An isoleucine, exposed on a strand beside a leucine, gives this site on Bacteroidota riboflavin synthase a hydrophobic patch amid asparagines and charged side chains. The binder is an antibody Fv, numbered sequentially along each chain.

Target: MFTGIIESLGSVTNLKKDQDNLHISIKSNITNALKIDQSVAHNGVCLTVVNINNDEYTVTAIQETLDKTNLKNLQVGDIVNLERAMKLGDRLDGHIVQGM

Starting design: VH: QVQLQQSGPRLVRPSQTLSLTCAISGDSASITSAILSWIRQSPSRGLEWLGRTYYTDRWINDYAVSVKSRITVNPDTSRNQFTLQLNSVTPEDTALYYCARSGPRNAAGLFDYWGQGTLVTVSS VL: QSALTQPASVSGSPGQSITISCTGTSSDVGRLAFVSWYQQHPDKAPKVLLYDVNKRPSGVSSRFSGSKSGNTASLTISGLQAEDQADYHCSSQGKKAKYVFGGGTKLTVL

Binder residues carry the label VH or VL, and unlabelled residues are the target's. At the start, VH covers that patch, Ile79 and Leu9, while VL meets Asn70, Asn73, Gln75 and Asp78. Nothing here is measured: every structure and outcome is a computed prediction.

## VH Y54F + VL D52F

Q: VH Tyr54 rests on Leu9 and Ile79, and VL Asp52 hydrogen-bonds to Asn70. Is the VH Y54F + VL D52F variant predicted to be a poorer binder than the starting design?

A: Yes, far poorer, with no reliable bound arrangement. Both mutations remove polar groups, but this variant cannot apportion the blame.

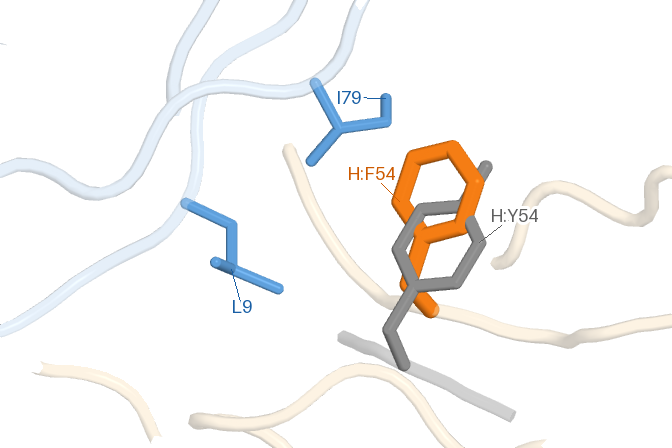
VH Y54F beside Leu9 and Ile79, with the old side chain gray, the new one orange and target residues blue. These views use one predicted model apiece and draw its polar contacts as dashes; the text follows the consensus of the predictions, so the two can differ.

## VH T56V

Q: VH Thr56 touches Leu9, and its backbone hydrogen-bonds to Asn29. Would you expect T56V to make a better or a worse binder?

A: A better one, by prediction, so it is carried forward. Valine loses the Asn29 bond but contacts both Leu9 and Gly10, while VH Ala107 gains contact with Asn81. A methyl probably suits this hydrophobic patch better than a hydroxyl.

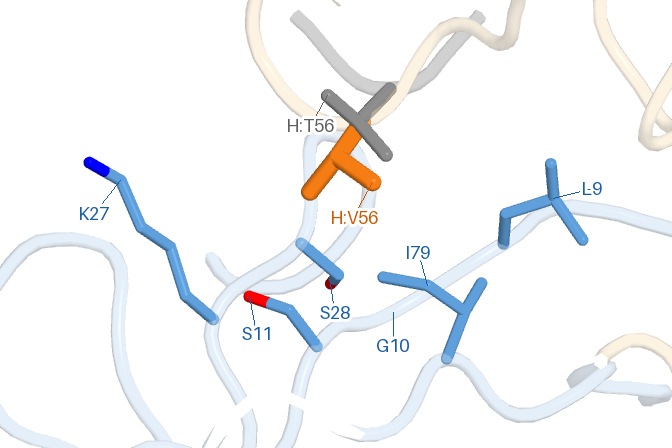
VH T56V with Leu9, Gly10 and Lys27.

## VL D52F

Q: VL Asp52 lies against Asn70 and hydrogen-bonds to it. Evaluate D52F alone: better binder, worse, or equivalent?

A: Far worse in the prediction, with no dependable pose. Phenylalanine cannot replace that bond and may crowd a polar spot. This mutation could account for the earlier pair's loss, leaving VH Y54F unresolved.

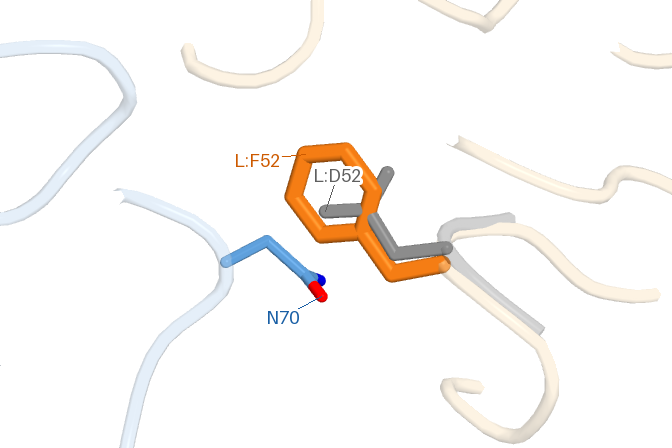
VL D52F beside Asn70.

## VH S28M + VL K55G

Q: Neither VH Ser28 nor VL Lys55 consistently touches the target. Is predicted binding lower or higher after VH S28M + VL K55G?

A: Higher, and both mutations stay. The methionine grazes Ile5, Ile6, Glu7, Met86 and Leu92, the glycine makes no lasting contact, and the VH Ala107 backbone gains a hydrogen bond to Asn43. Extra hydrophobic contact may help, but neither mutation is tested alone.

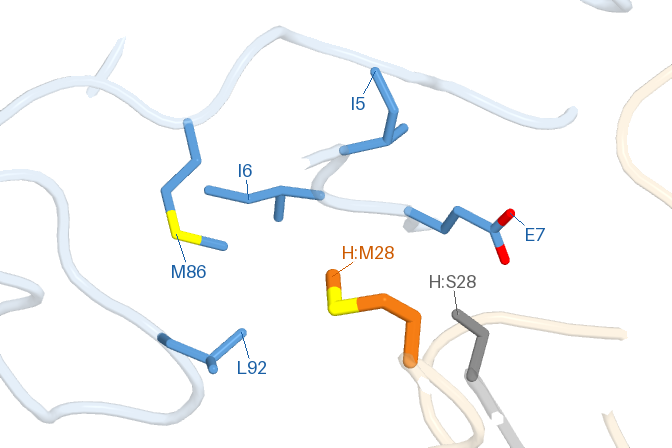
VH S28M with Ile5, Ile6, Glu7, Met86 and Leu92.

## VH G103E

Q: VH Gly103, in CDR-H3, only brushes Asn81. Can we order G103E without worrying about losing binding?

A: No, predicted binding drops sharply. Glutamate finds no stable partner, and VH Ala107 loses its hold on Asn43, Val80 and Asn81. The loop probably needs glycine's small size or flexibility.

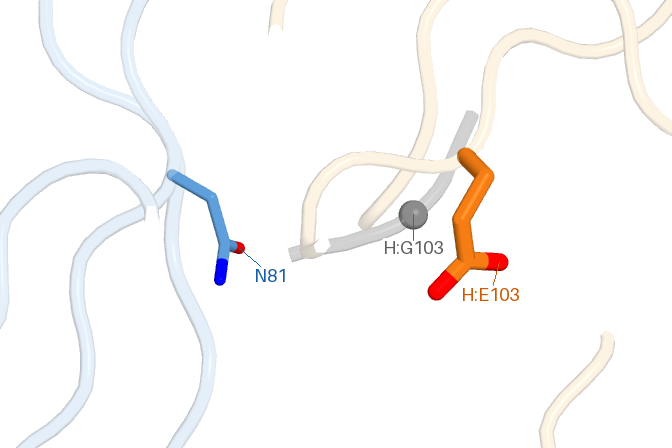
VH G103E near Asn81.

## VH I35T

Q: VH Ile35 sits against Ile79. Is the I35T variant predicted to bind more poorly than the best design so far?

A: Yes, much more poorly, and its placement becomes uncertain. The smaller, more polar threonine probably covers Ile79 less well.

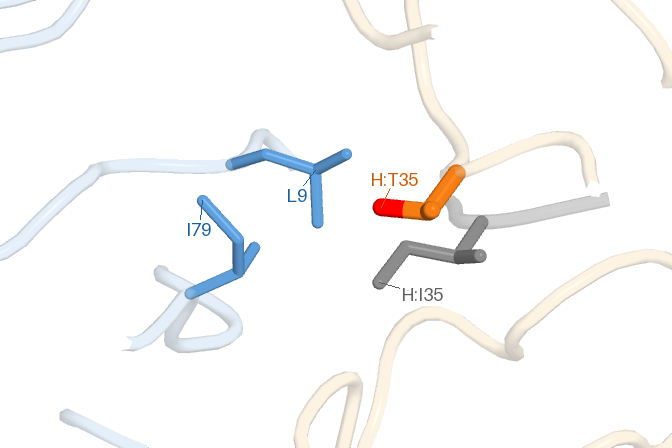
VH I35T with Leu9 and Ile79.

## VH D57F + VH N106D

Q: VH Asp57 forms a salt bridge with Lys27, and VH Asn106 skims Asn43. Would you judge D57F + N106D to give a better or a worse binder?

A: A far worse one is predicted, with no convincing pose. Losing the salt bridge is a plausible cause, though the new charge in CDR-H3 may contribute.

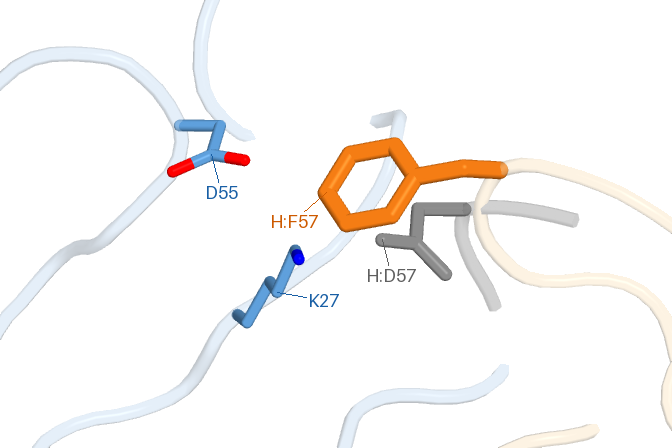
VH D57F, laid onto the earlier design's pose, with the target's Lys27 and Asp55.

## VH A107K

Q: VH Ala107 nestles against Val80 and Asn81, its backbone bonded to Asn43. How does A107K rate: better, worse, or equivalent?

A: Worse, by prediction. Lysine contacts Asn43 and hydrogen-bonds to its backbone, but leaves Val80 and Asn81. Gains elsewhere, including a bond from the VH Asn106 backbone to Asn81, do not compensate. Lysine seems too long for alanine's niche.

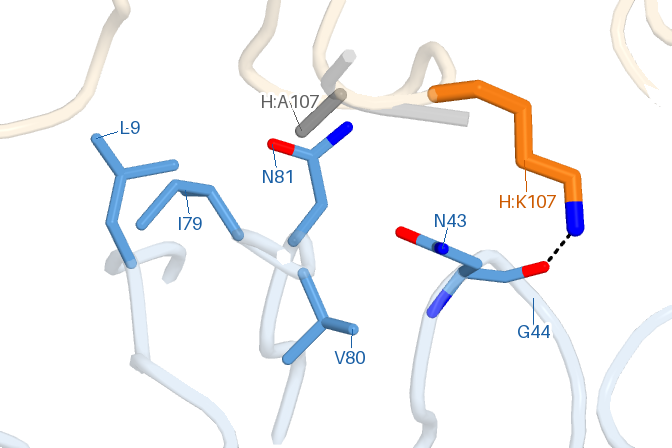
VH A107K with Asn43, Val80 and Asn81.

## VH S33N + VL G94I

Q: VH Ser33 touches Glu7, while VL Gly94 has no regular target contact. Does predicted binding fall or rise after VH S33N + VL G94I?

A: It falls steeply, and no clear pose emerges. Asparagine might crowd Glu7, or isoleucine might distort CDR-L3; the effects cannot be separated.

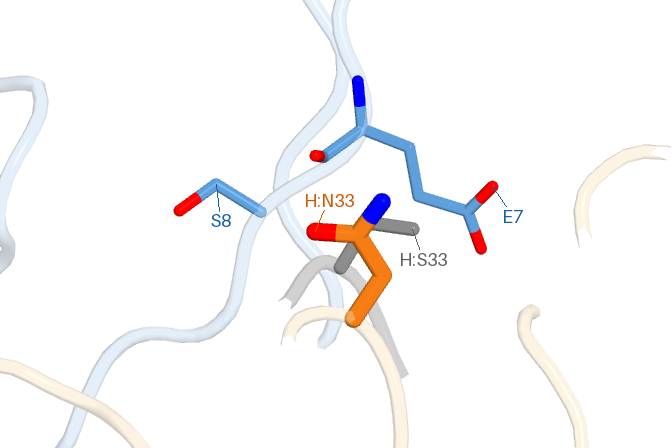
VH S33N beside Glu7 and Ser8.

## VH V56T + VH P104R

Q: VH Val56 contacts Leu9 and Gly10, and VH Pro104 lightly meets Glu7, Asn43, Gly44, Asn81 and Glu83. Can we make V56T + P104R and expect to keep binding?

A: No, a large loss is predicted, without a trustworthy pose. Restoring threonine undoes an earlier gain, but the starting design docks with it. Suspicion therefore also falls on replacing a rigid proline with a bulky arginine.

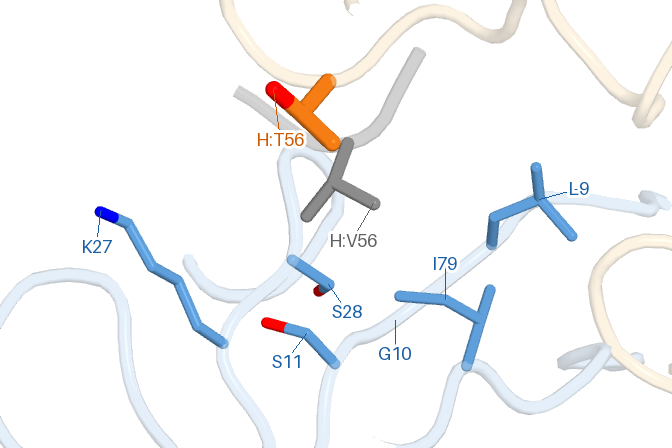
VH V56T, laid onto the earlier design's pose, with Leu9, Gly10 and Lys27.

## VH A107L

Q: VH Ala107 still holds Asn43, Val80 and Asn81. Is the A107L variant a poorer binder than the best design so far?

A: Yes, it is predicted to be poorer. Leucine touches Asn43 and Leu74 but gives up Val80, Asn81 and the backbone bond, and VH Arg101 loses a salt bridge with Glu7. Since lysine also fares worse, size is the likelier problem than polarity.

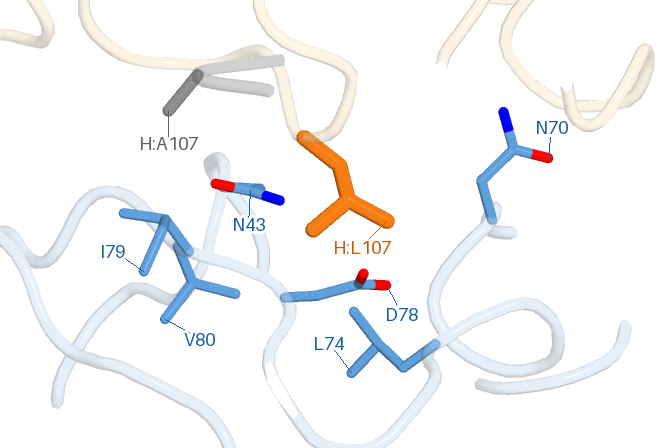
VH A107L, with the old binder laid onto the new pose, near Asn43, Leu74 and Val80.

## VH G103L + VH A108Y

Q: VH Gly103 just reaches Asn81, as VH Ala108 does Ile79. Would you expect a better or a worse binder from G103L + A108Y?

A: A much worse one is predicted, in a shifted pose. Tyrosine meets Asp78 and VH Arg105 pairs with Glu83, but leucine finds no steady partner. VH Ala107 loses Asn43 and Val80, and VH Arg101 loses its bridge to Glu7. Added bulk at either position may unseat the loop.

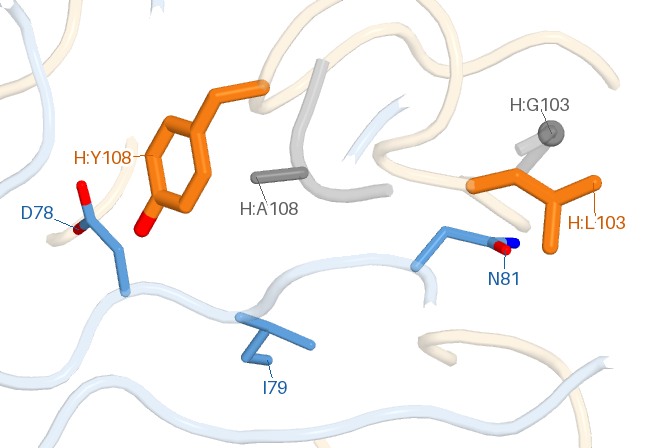
VH G103L + VH A108Y with Asp78, Ile79 and Asn81.

## VH G103E + VH P104Y

Q: VH Gly103 and VH Pro104 both graze Asn81, and the proline also skirts Glu7, Asn43, Gly44 and Glu83. Evaluate G103E + P104Y: better, worse, or equivalent?

A: Far worse by prediction, with no settled pose. G103E is already very costly alone, so this says little about the tyrosine.

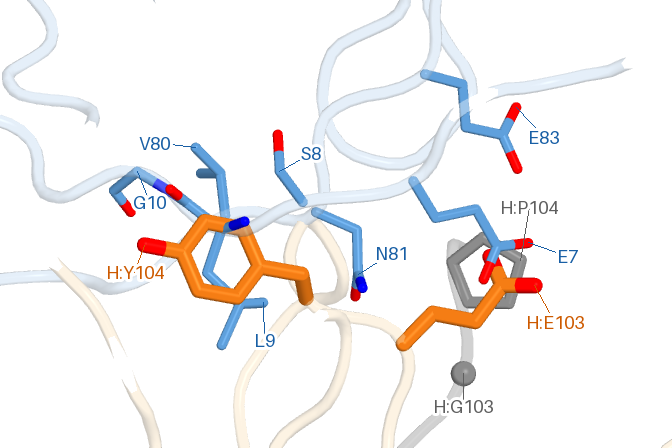
VH G103E + VH P104Y, laid onto the earlier design's pose, with Glu7, Asn81 and Glu83.

## VH R105L

Q: VH Arg105 makes only glancing contact with Asn43 and Gly44. Is predicted binding lower or higher after R105L?

A: Higher, and the mutation is kept. Leucine touches the same residues just as lightly, while VH Ser33 gains a hydrogen bond to the Glu7 backbone. The local contacts do not explain the gain, which may be indirect.

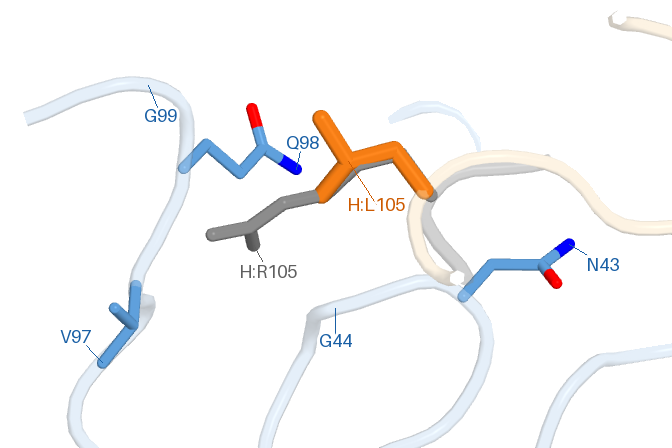
VH R105L near Asn43 and Gly44.

## VL S58G

Q: VL Ser58 has no persistent contact with the target. Can we order S58G without fear of losing binding?

A: Yes, binding is expected to hold about steady. Glycine makes no lasting contact either, which probably explains the tie. The mutation is not carried forward.

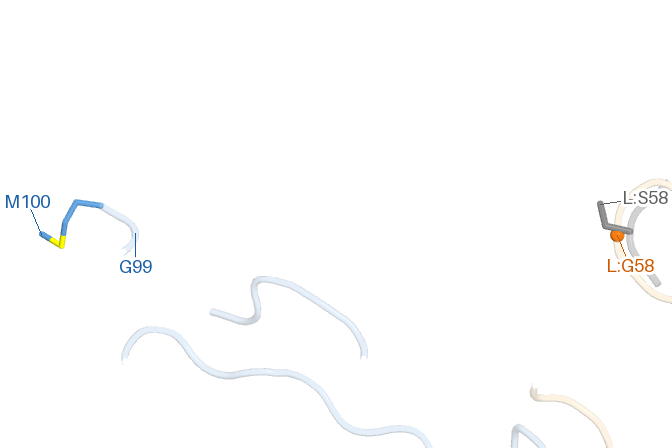
VL S58G with the target's Gly99 and Met100.

## VH V56Q + VL R31A

Q: VH Val56 now lies against Leu9, Gly10 and Lys27. VL Arg31 forms a salt bridge with Asp78, touches Gln75 and hydrogen-bonds to the Asn73 backbone. Is the VH V56Q + VL R31A variant a poorer binder than the best design so far?

A: Yes, far poorer in the prediction, and it cannot be placed reliably. Alanine cannot form the salt bridge, and glutamine brings polarity to a hydrophobic contact. Either could be responsible.

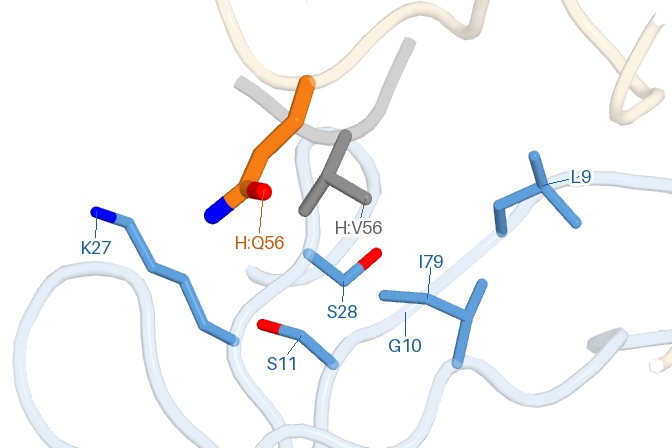
VH V56Q, laid onto the earlier design's pose, with Leu9, Gly10 and Lys27.

## What the target wants

The best design overall carries VH S28M + VH T56V + VH R105L + VL K55G. It is predicted to bind far better than the start, with a confidently modelled interface.

Final design: VH: QVQLQQSGPRLVRPSQTLSLTCAISGDMASITSAILSWIRQSPSRGLEWLGRTYYVDRWINDYAVSVKSRITVNPDTSRNQFTLQLNSVTPEDTALYYCARSGPLNAAGLFDYWGQGTLVTVSS VL: QSALTQPASVSGSPGQSITISCTGTSSDVGRLAFVSWYQQHPDKAPKVLLYDVNGRPSGVSSRFSGSKSGNTASLTISGLQAEDQADYHCSSQGKKAKYVFGGGTKLTVL

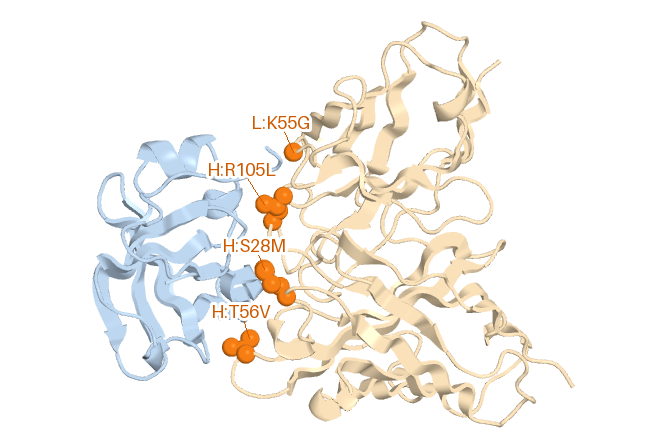
The whole final complex, with the target pale blue, the binder pale orange and side chains that differ from the start as orange spheres.

The predictions favor hydrophobic cover over Leu9 and Ile79, supplied by VH Ile35, VH Tyr54 and VH Val56. Threonine does worse than either the isoleucine or the valine.

Around that patch they favor matched polar partners: VL Asp52 for Asn70, VL Arg31 for Asp78, VH Asp57 for Lys27 and VH Ser33 for Glu7. Only the first is tested alone. VL Ala33 and VL Phe34 add contacts with Asn70 and Asn73.

In CDR-H3 they favor the small VH Gly103 and VH Ala107, which seem to let the backbone approach Asn43 and Gly44, the latter through VH Pro104. Leucine is preferred to arginine at VH position 105.

The predictions argue against enlarging those small residues, making the hydrophobic contacts polar, or stripping the surrounding residues of their hydrogen-bond and charge partners.